The binder, an antibody Fv, covered three neighbouring surfaces of a DUF2188 domain-containing protein from Bradyrhizobium: a helical face rich in glutamates, a patch of strands beside it, and a proline-rich C-terminal loop.

Target sequence: MAGVQYFVTRYKGQWAVSLKDVYSGPYATEQEAIGVAVESAHEQGQAGNDAQVLVQGHDNRFRSEWVYGCDPYPPG

Starting design: VH: EVQLVESGGGLVQPGGSLRLSCATSGFTFSSDYMSWVRQAPGKGLVWIGEVNPTGTTINYTPSLKDQFTISRDNAKNTLYLQMNSLRAEDTAVYYCTRRSLRLSSDGFQYVDYWGQGTLVTVSS VL: DIQMTQSPSSLSASVGDRVTITCRASQDVWNILNWYQQKPGKAPKLLIYYASTLQSGVPSRFSGSGSGTDFTFTISSLQPEDIATYYCQQRYYGYKTFGQGTKLEIK

Structure prediction before any mutation:
Amino acid sequence: MAGVQYFVTRYKGQWAVSLKDVYSGPYATEQEAIGVAVESAHEQGQAGNDAQVLVQGHDNRFRSEWVYGCDPYPPG
Amino acid sequence: EVQLVESGGGLVQPGGSLRLSCATSGFTFSSDYMSWVRQAPGKGLVWIGEVNPTGTTINYTPSLKDQFTISRDNAKNTLYLQMNSLRAEDTAVYYCTRRSLRLSSDGFQYVDYWGQGTLVTVSS
Amino acid sequence: DIQMTQSPSSLSASVGDRVTITCRASQDVWNILNWYQQKPGKAPKLLIYYASTLQSGVPSRFSGSGSGTDFTFTISSLQPEDIATYYCQQRYYGYKTFGQGTKLEIK
Repeated sequence: MAGVQYFVTRYKGQWAVSLKDVYSGPYATEQEAIGVAVESAHEQGQAGNDAQVLVQGHDNRFRSEWVYGCDPYPPG
Repeated sequence: EVQLVESGGGLVQPGGSLRLSCATSGFTFSSDYMSWVRQAPGKGLVWIGEVNPTGTTINYTPSLKDQFTISRDNAKNTLYLQMNSLRAEDTAVYYCTRRSLRLSSDGFQYVDYWGQGTLVTVSS
Repeated sequence: DIQMTQSPSSLSASVGDRVTITCRASQDVWNILNWYQQKPGKAPKLLIYYASTLQSGVPSRFSGSGSGTDFTFTISSLQPEDIATYYCQQRYYGYKTFGQGTKLEIK
């Protein structure tokens, strides 16, 4: 099964979660957007898919925030 | 049409056991979380537990874990609840629920369906 | 176990009123919180998920806010069909927890 990558990105002073061409948001804080992305990735993993969450940093580079099977659920 | 139909409810004596079934149709059963929720007459909702789509992870409300066993049969599209050592406080309507809440390539996957419930009465 | 405490337990309001219900979690649940409506004799219906996101087909008079431990559910202008009991539910942990419910009546 192909892996699923969720992206947490800045969006007009707030945050959004995306997968390919599909977006969810806006969310007021980075943590709120991460929560949505991690739940989505976790549900993908619980259904048999590889999944992870990447978060846009201040330098516009993405960091790995959460990986199904490696990081605890719930996060934090 | 999505259908969740609970069965197996009825009158049972204290200390007894009962197995509830939830027959499903109209969706890909093996893709969704399935859950049990109960509601005593005139009271609030109590989440019992859930099982993931593959049947490999089962979570319970901690205080109910030793009394209830949830299982699913993906070949039969059926969810089960085994209830043991029943007491009067277990008297309730028991709901089967279907959920999925995630963002996927097909869009935001939002599914929340409930059956009509089956009544379990524990009384001597 | 995490506890979800709703306030008030019951309330009466008039058609057109702004109605506010609160939900407090005993531990941080981030924004992974649902609001459900249950009309008499019916199964519950999900209105709001992720604390503030409205389910498709739910009227815009319903809204939610909050994160962490404190959450608010609002009906901006109460309608007769909004008579129901409302429940919050945390989904952050492996187990889920409903609040005790808030019964809403029309005066």

Binder residues are marked HC (heavy chain) or LC (light chain), and unmarked residues belong to the target. Numbering is sequential along each chain. All structures and effects on binding were computed, and none was measured. Each mutant was compared with the template, the best design up to that point.

## Mutant 1: HC Ser105→Leu

HC Ser105→Leu, in CDR-H3, had a negative predicted effect. The serine had only grazed Val22, whereas the leucine lay against Leu19 and Lys20. The added contact did not explain the decline, and the serine stayed.

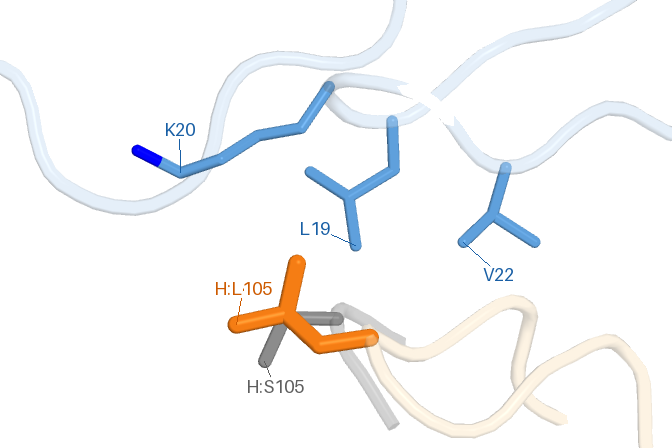
HC Ser105→Leu near Leu19, Lys20 and Val22, with the old side chain gray, the new one orange and target residues blue. Here and below, any dashes link polar atoms that lie close in one sampled model; a bond that most other predictions lack is treated as absent in the text.

## Mutant 2: HC Leu103→Thr

For HC Leu103→Thr, also in CDR-H3, the predicted effect was positive. Leucine had touched Tyr6, Ser18, Leu19 and Val22 on the strands, and threonine kept only the last two. A smaller, partly polar side chain may have fitted this patch more comfortably. This mutant became the template.

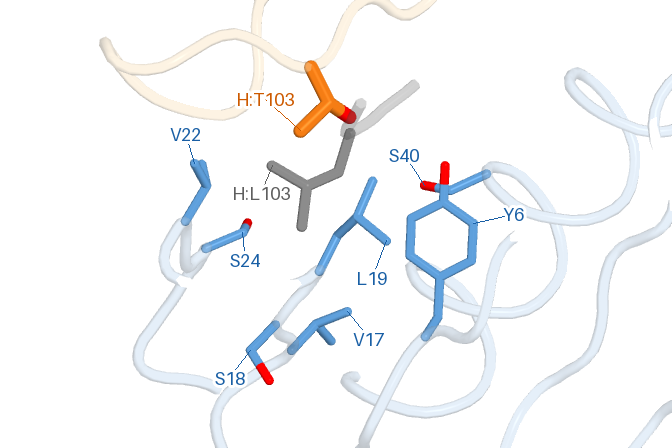
HC Leu103→Thr beside Tyr6, Ser18, Leu19 and Val22.

## Mutant 3: LC Ile32→Thr

The predicted effect of LC Ile32→Thr, in CDR-L1, was strongly negative. Isoleucine had rested on Gly35, but threonine merely brushed Glu39, and LC Trp30 and LC Tyr93 lost contacts with the loop prolines. Glycine leaves an open spot on a helix, which threonine was probably too small to cover.

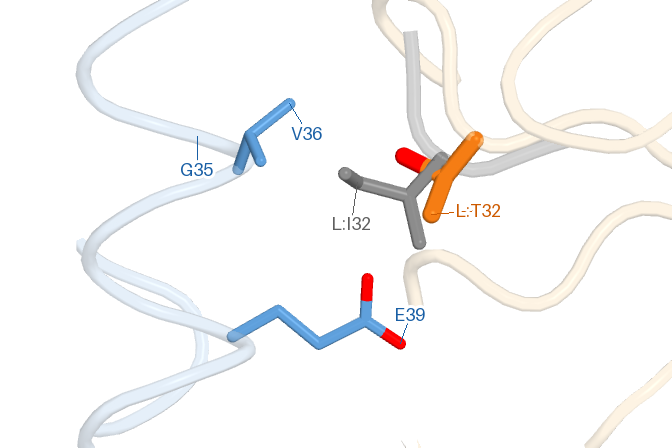
LC Ile32→Thr opposite Gly35, Val36 and Glu39.

## Mutant 4: LC Tyr92→Arg

LC Tyr92→Arg, in CDR-L3, gave a negative predicted effect. The tyrosine had packed against Pro74 and hydrogen-bonded to the Pro75 backbone, while arginine made only glancing contact with the loop. Aromatic rings stack well on prolines, and a flexible, charged chain was probably a poor replacement.

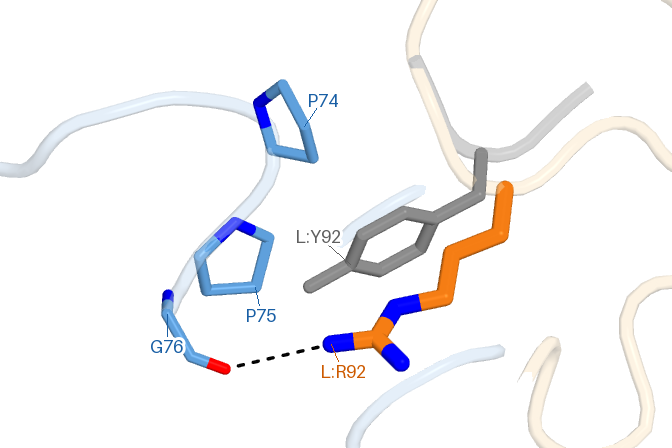
LC Tyr92→Arg at Pro74, Pro75 and Gly76.

## Mutant 5: HC Leu101→Ile and LC Ile32→Asn

Together, HC Leu101→Ile in CDR-H3 and LC Ile32→Asn had a strongly negative predicted effect. HC Ile101 kept the backbone hydrogen bond to Glu43 but leaned on Glu39 and Glu43 instead of Ser40. LC Asn32 left Gly35 and scarcely reached Glu39 and Tyr73. That loss echoed mutant 3, although the two substitutions could not be judged separately.

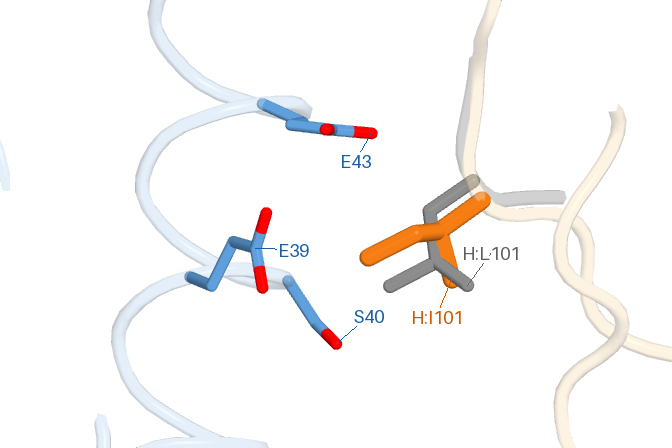
HC Leu101→Ile beside Glu39, Ser40 and Glu43.

## Mutant 6: LC Tyr93→Asn

With LC Tyr93→Asn, in CDR-L3, the predicted effect was negative. Both side chains touched Pro74, so the contacts gave no clear reason. A small amide may have covered the proline less well than a ring.

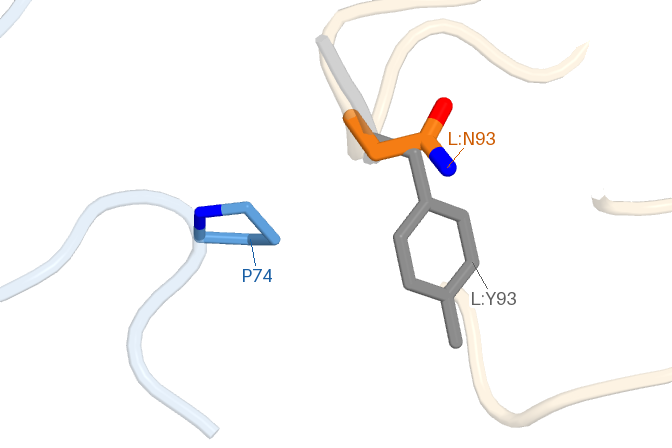
LC Tyr93→Asn next to Pro74.

## Mutant 7: HC Pro53→Gly

HC Pro53→Gly, in CDR-H2, was negative in its predicted effect. Proline had sat against Ala47, whereas glycine made no lasting contact, and HC Asn52 stopped packing on Gln46. Removing the ring took away nonpolar surface and may also have loosened the CDR.

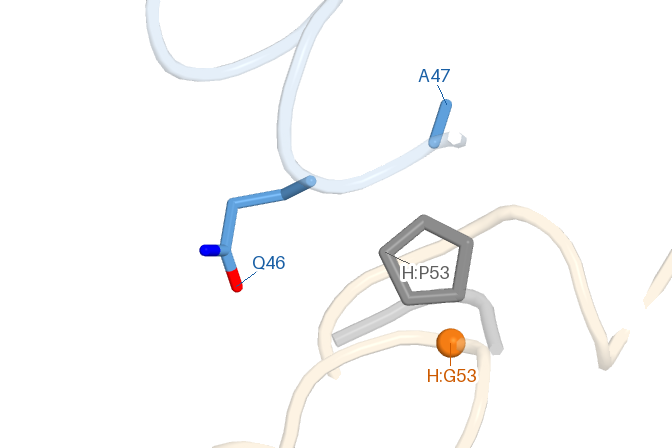
HC Pro53→Gly near Gln46 and Ala47.

## Mutant 8: LC Tyr50→His

LC Tyr50→His, in CDR-L2, produced a positive predicted effect. Histidine kept the contact with Val36 and the hydrogen bond to Glu39 but no longer packed against that glutamate. HC Leu101 now touched Glu39 and LC Trp30 reached Gly76, while the salt bridge from LC Arg91 to Glu39 disappeared. The smaller ring may have let its neighbours settle closer. The substitution was carried into the template.

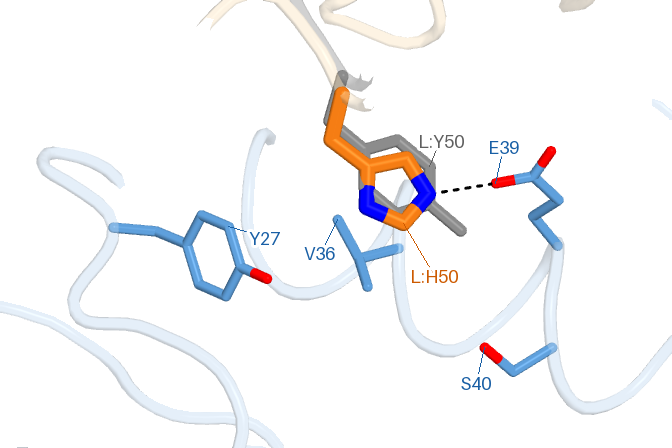
LC Tyr50→His with Tyr27, Val36, Glu39 and Ser40.

## Mutant 9: LC Tyr92→Arg

On the updated template, the predicted effect of LC Tyr92→Arg was again negative. Arginine hydrogen-bonded to the Pro75 backbone this time, but it lost the tyrosine's packing on both prolines, and LC Trp30 let go of Gln31 and Gly76. Neither that bond nor the restored LC Arg91 salt bridge appeared to make up for the ring.

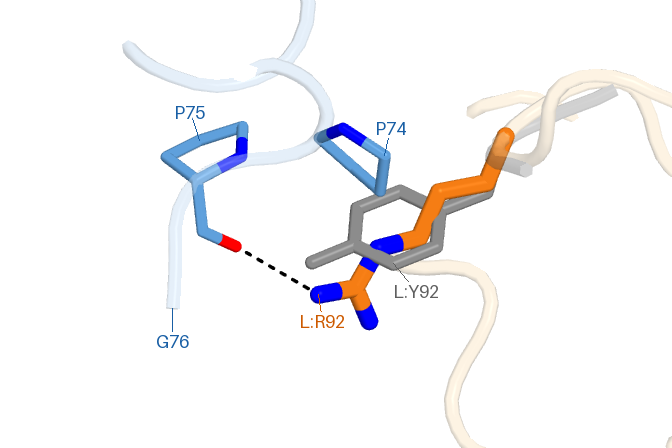
LC Tyr92→Arg alongside Pro74, Pro75 and Gly76.

## Mutant 10: HC Pro53→Met and LC Ile32→Phe

The pairing of HC Pro53→Met with LC Ile32→Phe had a positive predicted effect. Methionine extended the contact with Ala47 to Glu43 and Gln46, although HC Asn52 and HC Thr57 gave up some contacts with Gln46. Phenylalanine retained Gly35 and Glu39 and added Tyr73 and Pro75, bridging helix and loop. Broader nonpolar coverage was a plausible cause, but neither substitution could be credited alone. Both entered the template.

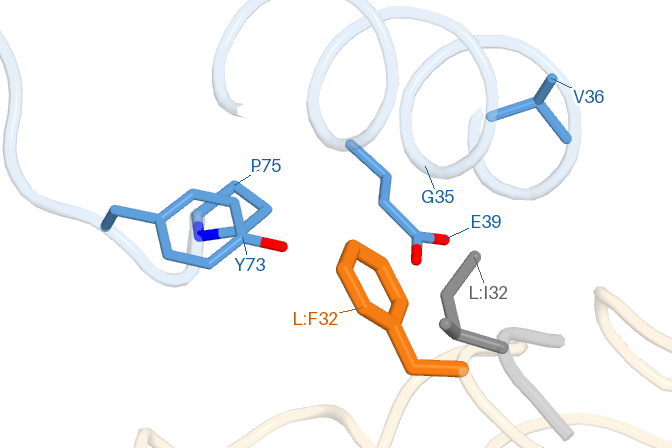
LC Ile32→Phe among Gly35, Glu39, Tyr73 and Pro75.

## Mutant 11: HC Thr103→Leu

The reversion HC Thr103→Leu gave a negative predicted effect. Both residues packed on Leu19 and Val22, but in this template threonine also hydrogen-bonded to Tyr6, which a leucine side chain cannot do. HC Phe108 traded Ser18, Val22 and Tyr23 for Val36 and Ser40, suggesting that the bulkier neighbour nudged it toward the helix.

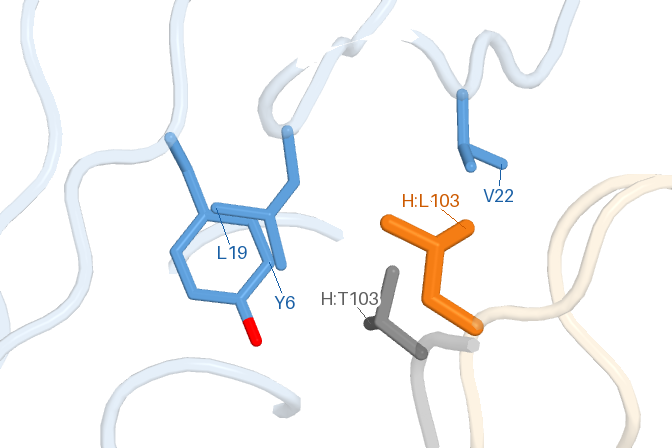
HC Thr103→Leu beside Tyr6, Leu19 and Val22.

## Mutant 12: HC Leu101→Val

For HC Leu101→Val, the predicted effect was negative. Valine preserved the packing and backbone hydrogen bond at Glu43 but lost Glu39 and Ser40, and the bond from HC Thr103 to Tyr6 also went. Leucine's reach and shape probably mattered, since isoleucine had missed Ser40 too.

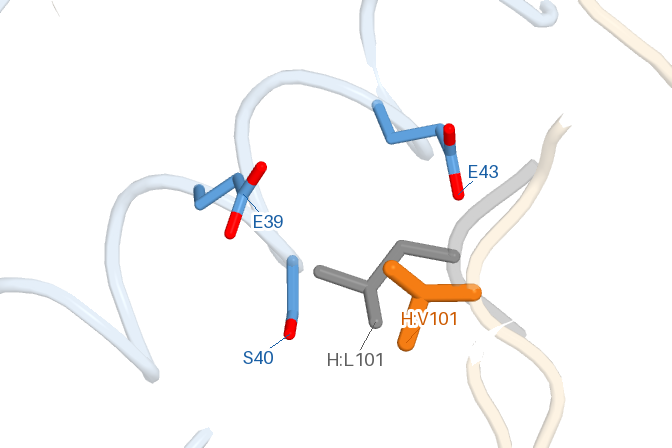
HC Leu101→Val facing Glu39, Ser40 and Glu43.

## Mutant 13: LC Asn31→Gln

A strongly negative predicted effect followed LC Asn31→Gln, in CDR-L1. Like asparagine, glutamine packed on Glu32 and hydrogen-bonded to its backbone, so the local contacts did not explain the drop. Farther away, some contacts formed, but the hydrogen bonds from HC Tyr33 to Gln46 and from HC Thr103 to Tyr6 were lost. The extra methylene may have subtly altered how the Fv sat.

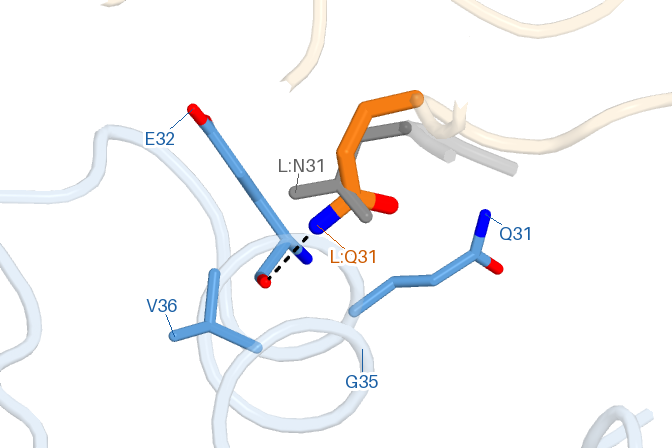
LC Asn31→Gln near target Gln31, Glu32, Gly35 and Val36.

## Mutant 14: LC Tyr92→Leu

The predicted effect of LC Tyr92→Leu was negative and large. Leucine still touched Pro74 but could not replace the hydrogen bond to the Pro75 backbone. LC Trp30 also lost Gly76, and LC Phe32 lost Tyr73. Taken with the arginine mutants, this suggested a need for both packing and a hydrogen-bond donor.

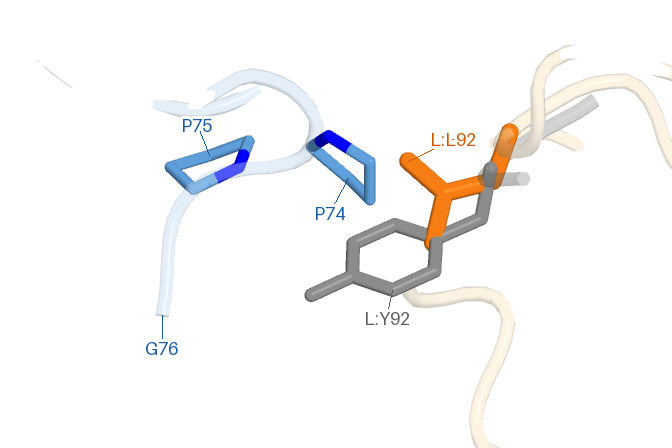
LC Tyr92→Leu against Pro74, Pro75 and Gly76.

## Mutant 15: HC Thr103→Leu and HC Ser105→Leu

Combining HC Thr103→Leu with HC Ser105→Leu had a strongly negative predicted effect. As in mutant 11, the bond to Tyr6 vanished and HC Phe108 lost strand contacts. HC Leu105 found no steady partner where serine had grazed Val22. The decline exceeded that of the reversion alone, so the second leucine seemed to add its own cost, consistent with mutant 1.

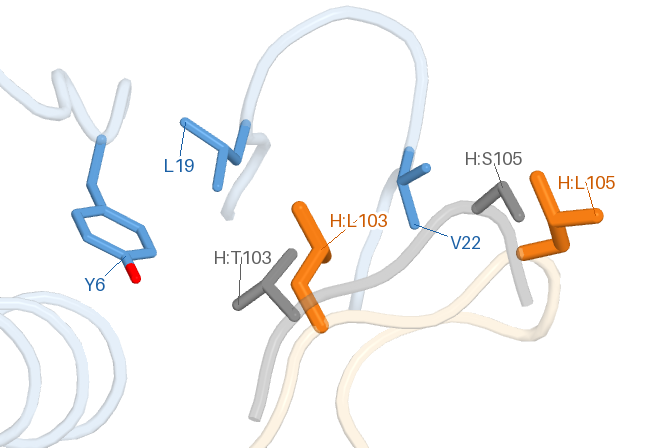
HC Thr103→Leu and HC Ser105→Leu near Tyr6, Leu19 and Val22.

## Mutant 16: LC Tyr92→Glu

With LC Tyr92→Glu, the predicted effect was sharply negative. The complex could not be modelled with confidence, so no new contacts could be assigned. Glutamate offered neither a ring for Pro74 nor a donor for the Pro75 backbone, and its charge may have been unwelcome near the acidic helix.

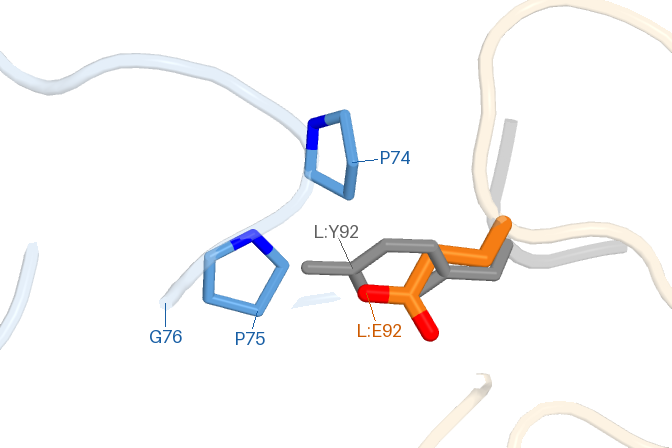
LC Tyr92→Glu laid onto the template's pose, with Pro74, Pro75 and Gly76.

## Mutant 17: HC Asn52→Ser

HC Asn52→Ser, in CDR-H2, had a large negative predicted effect. Asparagine had hydrogen-bonded to Gln46, whereas the shorter serine hardly touched it, and the binder shifted on the target. That bond had probably helped to anchor this end of the interface.

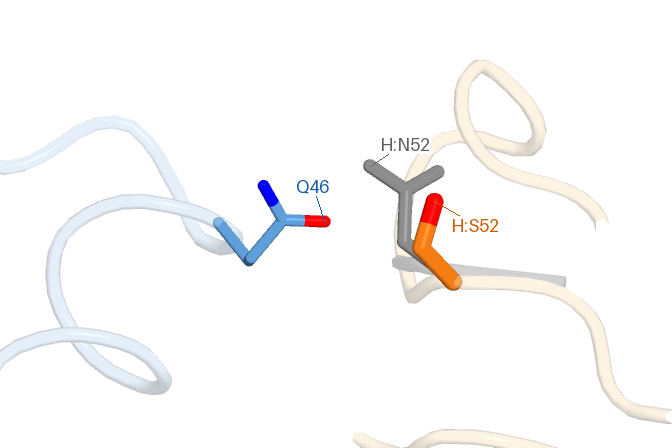
HC Asn52→Ser next to Gln46.

## The final design and what the target favored

The best design was mutant 10, which carried HC Pro53→Met, HC Leu103→Thr, LC Ile32→Phe and LC Tyr50→His. Its predicted binding was far better than that of the starting design, and its interface was modelled with confidence.

Final design: VH: EVQLVESGGGLVQPGGSLRLSCATSGFTFSSDYMSWVRQAPGKGLVWIGEVNMTGTTINYTPSLKDQFTISRDNAKNTLYLQMNSLRAEDTAVYYCTRRSLRTSSDGFQYVDYWGQGTLVTVSS VL: DIQMTQSPSSLSASVGDRVTITCRASQDVWNFLNWYQQKPGKAPKLLIYHASTLQSGVPSRFSGSGSGTDFTFTISSLQPEDIATYYCQQRYYGYKTFGQGTKLEIK

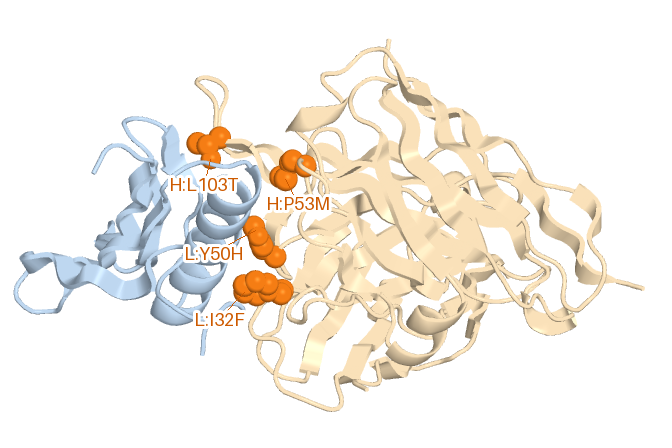
The final complex, with the target pale blue, the binder pale orange and side chains that differ from the start as orange spheres.

Along the helix, the predictions favored polar partners of the right length: LC Asn31 for the Glu32 backbone, LC His50 for Glu39 and HC Asn52 for Gln46. HC Arg99 and HC Tyr33, never varied, also engaged Glu43 and Gln46. Sizeable nonpolar side chains lay among these, with HC Leu101 across Glu39, Ser40 and Glu43, and with HC Met53 at Ala47 and LC Phe32 over Gly35 favored as a pair.

At the C-terminal loop, the predictions favored aromatic rings, especially LC Tyr92, which could both pack and donate a hydrogen bond, alongside LC Tyr93 and the unvaried LC Trp30. On the strands, they favored small, hydroxyl-bearing HC Thr103 and HC Ser105, with HC Phe108 supplying broad packing.

The changes to avoid, by these predictions, were leucine at HC 103 or 105, small polar residues at LC 32 or 93, glycine at HC 53, a shorter side chain at HC 52 or 101, a longer amide at LC 31, and a charged or aliphatic replacement for LC Tyr92.